Designing a nanobody against Q9W197

The target is the protein with UniProt accession Q9W197: RLRLQDIPALTQDHCRMRDPAEVERIINEFVIGGPERMQIVSDFDYTITKQRTEDGGAVPSSFGIFNACQSLPENFKAETDKLYHKYRPIEIDPHMPIAEKVQYMIEWWTKSGELTSGFPFDQSEIDQIASKYTHALRDRTHEFFADLQRLGIPTLVFSAGLGNSVVSVLRQANVLHPNVKVVSNFLQFRDGLLDGFQQPMIHTFNKNETVLNETSEYYDLVHTRDHIIVMGDSIGDADMASGVPASSHIMKIGFLFDHVEANMKKYMDTFDIVLVDDQTMDVPRTLLSLIEKQHKLNLE

The starting nanobody is: EVQLVESGGGLVQPGGSLRLSCAASGFTISSNYYIGWVRRAPGKGEELVAYIYPSGGSTYYADSVKGRFTISADISKNTAYLQMNSLRVEDTAVYYCARGYPVHYYSWGFDYWGQGTLVTVSS

The predicted pose of the binder on its target:
Amino acid sequence: RLRLQDIPALTQDHCRMRDPAEVERIINEFVIGGPERMQIVSDFDYTITKQRTEDGGAVPSSFGIFNACQSLPENFKAETDKLYHKYRPIEIDPHMPIAEKVQYMIEWWTKSGELTSGFPFDQSEIDQIASKYTHALRDRTHEFFADLQRLGIPTLVFSAGLGNSVVSVLRQANVLHPNVKVVSNFLQFRDGLLDGFQQPMIHTFNKNETVLNETSEYYDLVHTRDHIIVMGDSIGDADMASGVPASSHIMKIGFLFDHVEANMKKYMDTFDIVLVDDQTMDVPRTLLSLIEKQHKLNLE
Amino acid sequence: EVQLVESGGGLVQPGGSLRLSCAASGFTISSNYYIGWVRRAPGKGEELVAYIYPSGGSTYYADSVKGRFTISADISKNTAYLQMNSLRVEDTAVYYCARGYPVHYYSWGFDYWGQGTLVTVSS
């Protein structure tokens, strides 16, 4: 039985836990089950990508990569900025009921689709822009995904952003292995022209079993994998694996970068492990190493 | 219909070389598909040997073949290749070409497979 005090990566000051005994318990369940019971569910933007580059520059979101393409209409950025300023405050409003917010998220997505319609678009521009950010993934992301592939662990990249950008960044970074699937919003084309986004819409408040039930082959593929690591950078990411059986063991890892002091309590209440100002994959990698090595030792 | 047809297998001595081909039809390999080679040796399970995203050239190799095998694609011929150098007896297997897609799959990993081509490495 592993003890947290013997796992250096988990005892660092920036690694926070509301309930260390529960984290220890879940780790030991993962070790008992081994790699064959594991699955990963991760957000993309600011979870697999960094918050900041090494020189302090901004890392664009998956929609930000798309918005940087030159073949977009001249007023496209201005119009998308208008939508952002209208709807983003609603999205983050702490007092509005979620059911009401969902109506506005549908409105936002619908209007964004209308702006993203009726013109030709060269999808290779996304690859060109994305190529600039393959080095803006968290440190040791390449090693993390290589380990997941080697161990045969199914990995879902679940993003409310733009899937075309997500796929492009991951592929060009050489981490989009056959065990990795992307569920996100994708551009739709009709007669060679952009025609908004493919259904169904994924937004902050349905990034969970609601969307995944519509892609039910995912759960059929992973139904024996009841040991889950969830990784995210926002409170809404914590529910990405809510459709699994109640008997499942879920480790929720939250990356906290902005407004740390103000957000600490809410993140600690939501995630099992909160990583403050951590731009690496070192904690997830440590968990994989323990699962593989200690499980193998137990079978001996 | 989607088809993958392997060729280039055969008998070769240790240290020799072979080049496997995977001719694709029913889809264009230049899309976001990945094309992989999976081998099955007698009495063993499947091993993912290598894969390539032909659109962009991203590649992967199993540790057992790194430095010896090279995967490539010729989009104009809609064909992927596995150049196998410095072959060893333990490389003896049936080699399958397979296709996958990282989004909205009915199956995890690979969705279409070729018939396989036998590679025998023997002195």

Residues are numbered sequentially along each chain, without an antibody numbering scheme. All structures here are computed, and the outcomes reflect predicted interface scores rather than measured affinities.

The site runs from a target helix carrying Arg171, through a loop containing Leu176, His177 and Pro178, into a strand bearing Lys181 and Val182. Of the nanobody's three binding loops, CDR1 and CDR2 face the helix and loop. In CDR3, Tyr101 and Pro102 make backbone hydrogen bonds to the strand, while Trp108 rests against target Pro154, Thr155, Asn179, Lys181 and Leu221. Each mutant is compared with its parent, the best design so far.

Mutant 1. Asn32 to Ser in CDR1, Tyr53 to Gln in CDR2 and Val103 to Ala in CDR3 together make predicted binding far weaker. In the parent, Asn32 hydrogen-bonds to target Arg171, Tyr53 lies against Arg171 and Leu176, and Val103 meets Phe186. The mutant cannot be placed reliably, so its contacts are unknown. Shrinking all three side chains plausibly removes too much contact surface, and the parent stays.

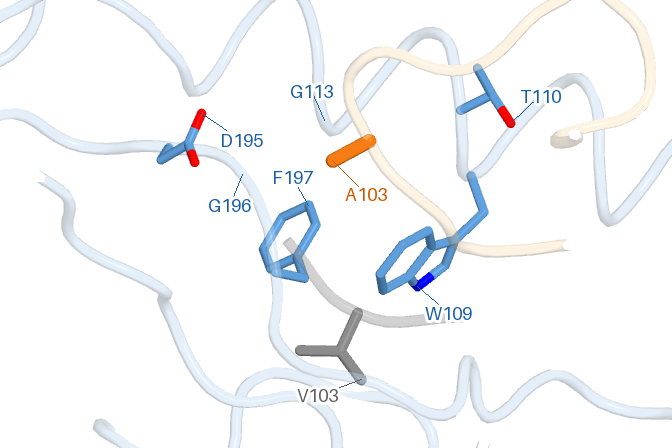
Val103 to Ala, with the parent overlaid on the mutant's pose near target Trp109, Thr110 and Phe197; the old side chain is gray, the new one orange and the target's residues blue. These views use one predicted model apiece and draw its polar contacts as dashes; a bond that most other predictions lack is treated as absent in the text.

Mutant 2. Ser31 to Arg in CDR1, with Tyr101 to Ser and Val103 to Ser in CDR3, is probably inferior by the score. Position 31 has no lasting contact either way, and position 101 keeps its backbone hydrogen bond to target Lys181. The binder shifts, and Ser103 only grazes target Val182 and Phe186. A small polar group may suit the phenylalanine ring less well than valine does. The changes are dropped.

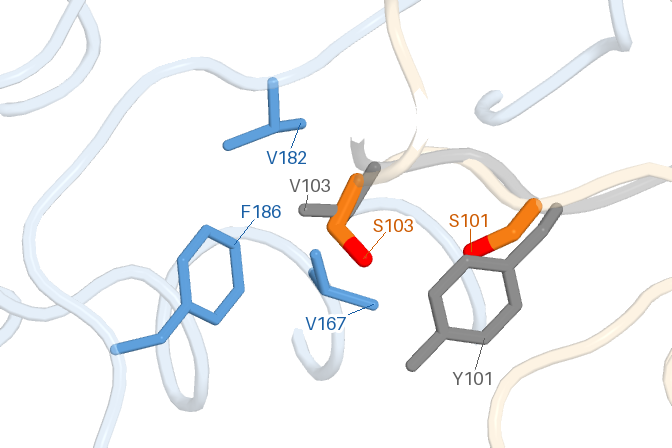
Val103 to Ser and Tyr101 to Ser, with target Val167, Val182 and Phe186.

Mutant 3. With Gly100 to Asp, Tyr101 to Ser and Val103 to Ser, all in CDR3, the nanobody is predicted to bind far more weakly. Gly100 has no regular target partner in the parent, and no dependable binding position emerges for the mutant. Losing valine against target Phe186 may contribute, as may putting a charged side chain in place of a flexible glycine. The starting design remains the parent.

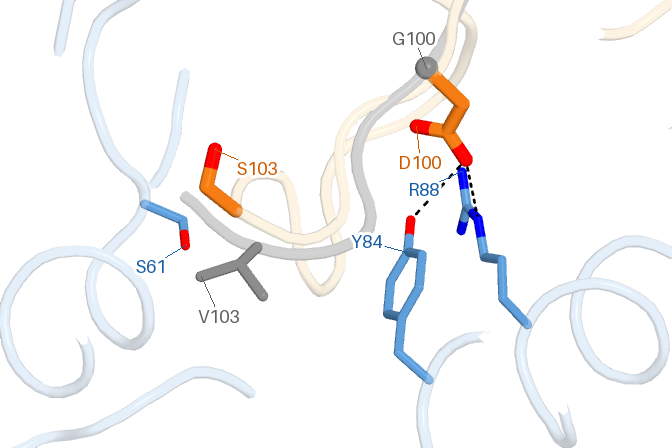
Val103 to Ser and Gly100 to Asp, with the parent overlaid on the mutant's pose near target Ser61, Tyr84 and Arg88.

Mutant 4. Ser55 to Glu and Ser58 to Asn in CDR2 join Tyr101 to Ser and Tyr106 to Arg in CDR3, and predicted binding is far stronger. Like serine, Asn58 hydrogen-bonds to target Asn174 and the Arg171 backbone, but its longer amide side chain also lies against Arg171 and bonds to that side chain. Ser101 retains the backbone bond to target Lys181, while Glu55 and Arg106 make little or no contact.

Elsewhere, binder Tyr34 gains hydrogen bonds to target Pro178 and Lys181, and binder Tyr105 settles against Leu221, though Asn32 loses its bond to Arg171. Asn58 is a plausible contributor, but no change is isolated. This mutant becomes the parent.

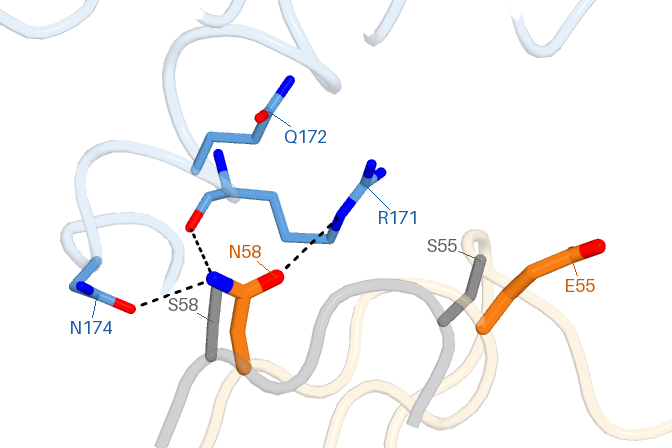
Ser58 to Asn and Ser55 to Glu, with target Arg171, Gln172 and Asn174.

Mutant 5. Glu55 to Ser and Gly56 to Ser, both in CDR2, leave predicted binding about the same. Both serines merely brush target Arg171. Binder Asn32 and Tyr105 gain hydrogen bonds while Tyr34 and Asn58 lose some, possibly an even trade. The result suggests that Glu55 is not essential, and the parent is kept.

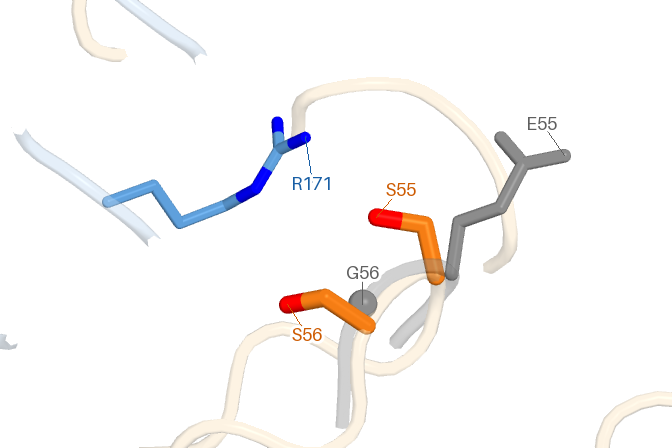
Gly56 to Ser and Glu55 to Ser, with target Arg171.

Mutant 6. Asn58 to Asp, alone in CDR2, is expected to hurt. Aspartate forms a salt bridge with target Arg171 and touches Gln172, but gives up the hydrogen bonds to Asn174 and the Arg171 backbone. Binder Tyr34 also loses its bond to Pro178. Asparagine's side chain can both donate and accept hydrogen bonds, whereas aspartate's only accepts, and that versatility seems to matter more here than a complementary charge. Asn58 stays.

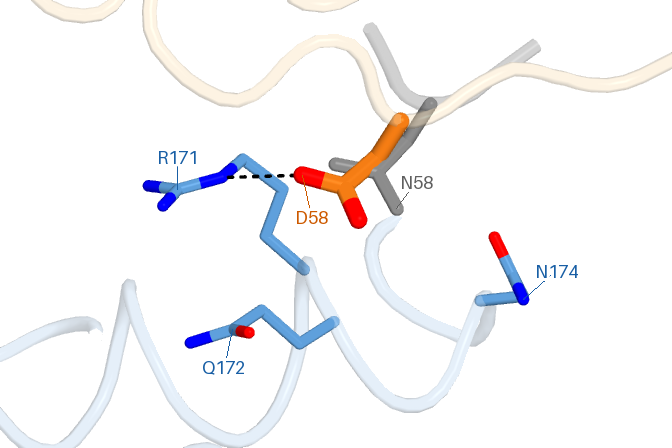
Asn58 to Asp, with target Arg171, Gln172 and Asn174.

Mutant 7. Ile29 to Phe in CDR1 and Tyr105 to Trp in CDR3 come out level with the parent by the score. Neither residue at 29 holds a target contact. Trp105 keeps tyrosine's contacts with target Lys181 and Leu221 and extends to Ser216 and Tyr218. However, binder Tyr34 and Gly109 lose hydrogen bonds to the Pro178 backbone, which may offset the larger ring's reach. Neither change is kept.

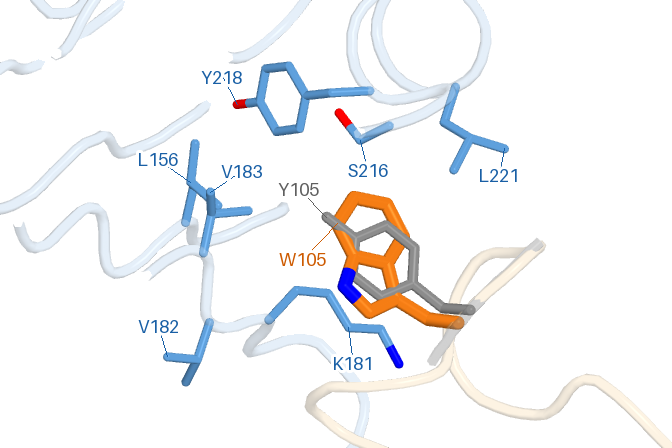
Tyr105 to Trp, with target Lys181, Ser216, Tyr218 and Leu221.

Mutant 8. Pairing Gly56 to Glu with Tyr105 to Trp makes no clear difference to predicted binding. Glu56 leans on target Arg171, which glycine hardly reaches, and Trp105 adds contacts with Thr215 and Tyr218. Binder Asn58 loses its hydrogen bond to Asn174. Extra contact does not necessarily improve a design, and the parent stands.

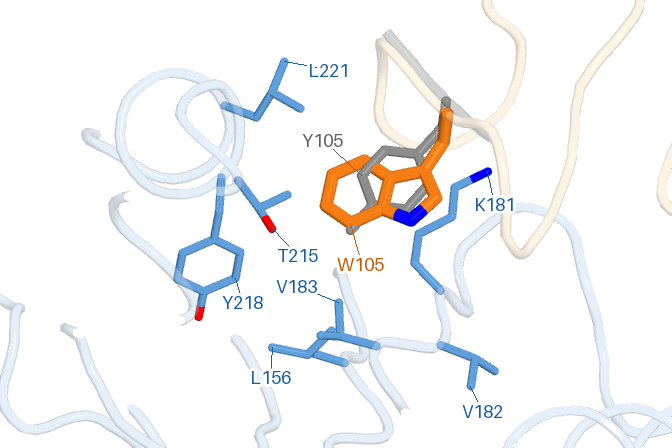
Tyr105 to Trp, with target Lys181, Thr215, Tyr218 and Leu221.

Mutant 9. Asn58 to Gln together with Tyr105 to Trp is slightly superior by the score. Gln58 keeps an amide hydrogen bond to the target Arg171 side chain and reaches Gln172, while dropping the bonds to Asn174 and the Arg171 backbone. Trp105 adds target Tyr218, and binder Trp108 picks up Val180. Broader packing may explain the small gain, though neither change can take the credit alone. Both are carried forward.

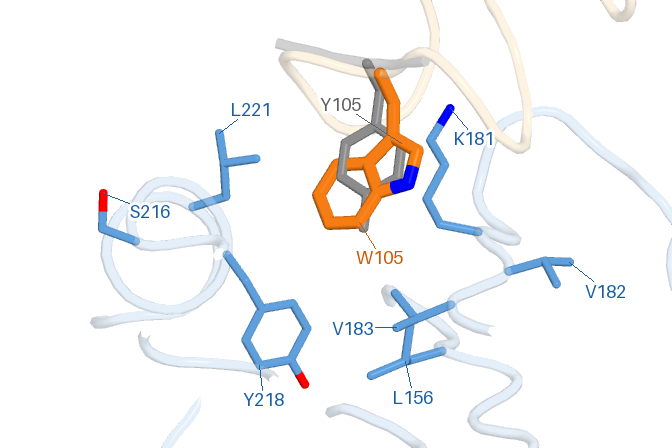
Tyr105 to Trp, with target Leu156, Lys181, Tyr218 and Leu221.

Mutant 10. Gly56 to Ser in CDR2 and Ser107 to Asn in CDR3 are expected neither to help nor to hurt. Ser56 gains a hydrogen bond to target Arg171 as binder Gln58 loses its own, so the arginine may simply be exchanging partners. Position 107 only skims target Lys181 and Leu221 with either side chain. The parent is unchanged.

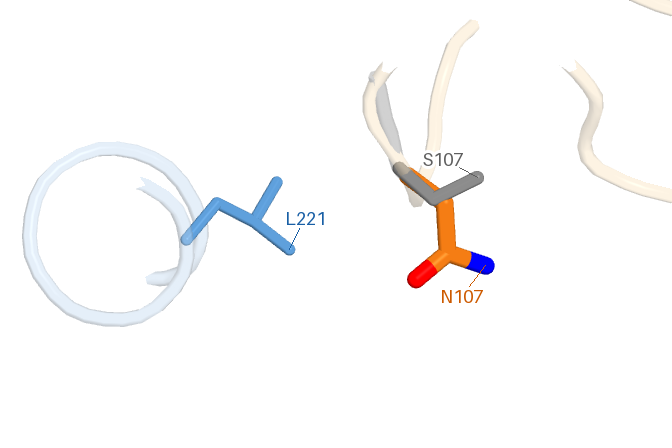
Ser107 to Asn, with target Leu221.

Mutant 11. With Gly56 to Ser alone, the nanobody is predicted to bind more weakly. This time the serine scarcely reaches target Arg171. Binder Gln58 loses both its Arg171 hydrogen bond and its Gln172 contact, and Tyr51 no longer packs against His177. In this setting, serine appears to disturb its neighbors without compensating, so glycine stays.

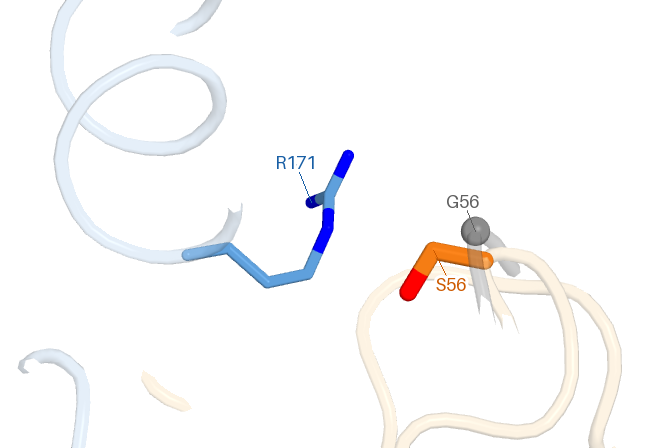
Gly56 to Ser, with target Arg171.

Mutant 12. Gly56 to Ser, Gln58 to Asn and Ser101 to Asn leave predicted binding essentially unchanged. Ser56 again makes only faint contact, while Asn58 restores the bonds to target Asn174 and the Arg171 backbone. Position 101 bonds to target Lys181 through its backbone, as it does with tyrosine or serine. The accompanying changes may make Ser56 easier to accommodate, but the parent is retained.

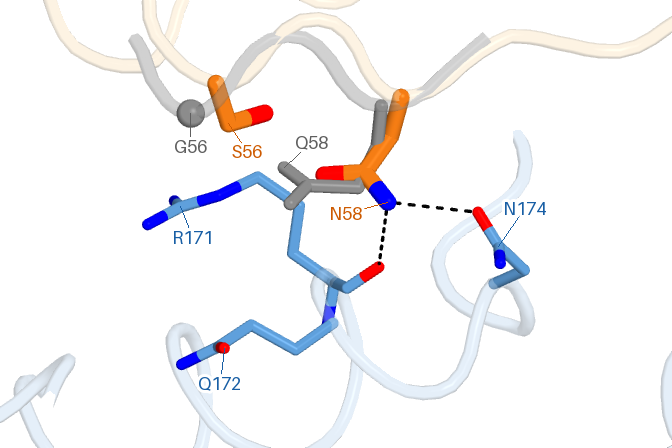
Gln58 to Asn and Gly56 to Ser, with target Arg171, Gln172 and Asn174.

Mutant 13. Tyr60 to Trp in CDR2 is expected to help slightly. Both rings rest against target Gln149, but tryptophan also hydrogen-bonds to it. Its ring NH is a suitable donor for a glutamine oxygen, which plausibly accounts for the gain. Trp60 is carried forward.

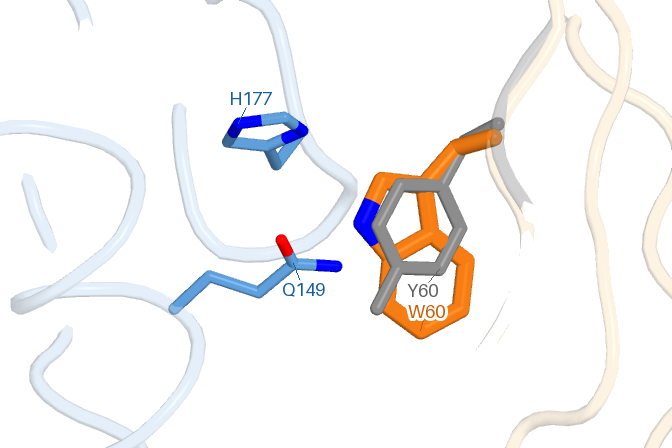
Tyr60 to Trp, with target Gln149 and His177.

Mutant 14. Tyr53 to Gln in CDR2 is far inferior by the score. Glutamine still touches target Arg171 and hydrogen-bonds to the Leu176 backbone, but the ring's packing against Leu176 is gone. Binder Tyr34 and Gln58 also lose their bonds to Lys181 and Arg171, respectively, and new contacts elsewhere do not make up the difference. The ring probably covers the hydrophobic leucine and steadies nearby contacts, a reading that also fits mutant 1. Tyr53 stays.

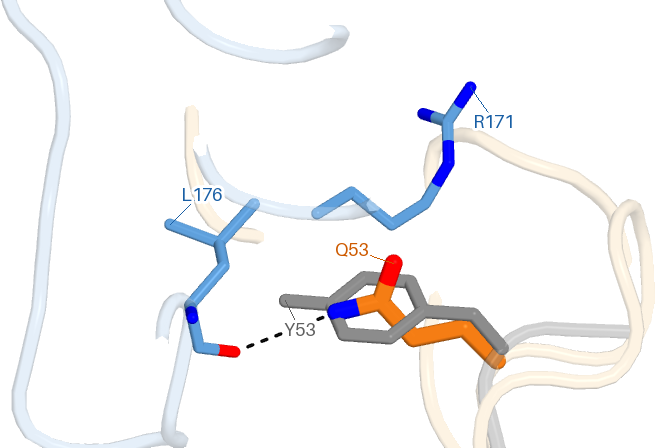
Tyr53 to Gln, with target Arg171 and Leu176.

The best design is mutant 13, which has a confidently modelled interface and is predicted to bind far more tightly than the start. It carries Ser55 to Glu, Ser58 to Gln, Tyr60 to Trp, Tyr101 to Ser, Tyr105 to Trp and Tyr106 to Arg.

Its sequence is: EVQLVESGGGLVQPGGSLRLSCAASGFTISSNYYIGWVRRAPGKGEELVAYIYPEGGQTWYADSVKGRFTISADISKNTAYLQMNSLRVEDTAVYYCARGSPVHWRSWGFDYWGQGTLVTVSS

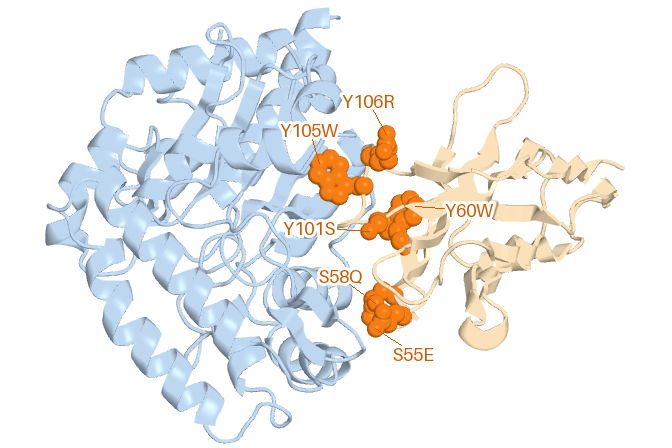
The whole final complex, with the target pale blue, the binder pale orange and side chains that differ from the start as orange spheres.

In CDR2, the predictions favor tyrosine at 53 against target Leu176 and Arg171, a neutral amide at 58 beside Arg171 and, slightly, tryptophan at 60 against Gln149. In CDR3, they favor keeping hydrophobic Val103 against target Phe186, although that evidence comes only from combined changes. Either tyrosine or tryptophan serves at 105 against target Lys181 and Leu221, and position 101, which bonds through its backbone, appears tolerant. Binder Tyr34, Tyr51, Pro102, Trp108 and Gly109 supply much of the remaining modelled interface, but their replacements are untested.

The predictions argue against removing the ring at 53, placing aspartate at 58 just because an arginine is near, introducing Ser56 on its own, or combining small residues at 103 with Asp100. Overall, they favor aromatic cover for this target's hydrophobic patches and neutral hydrogen-bonding partners around its Arg171.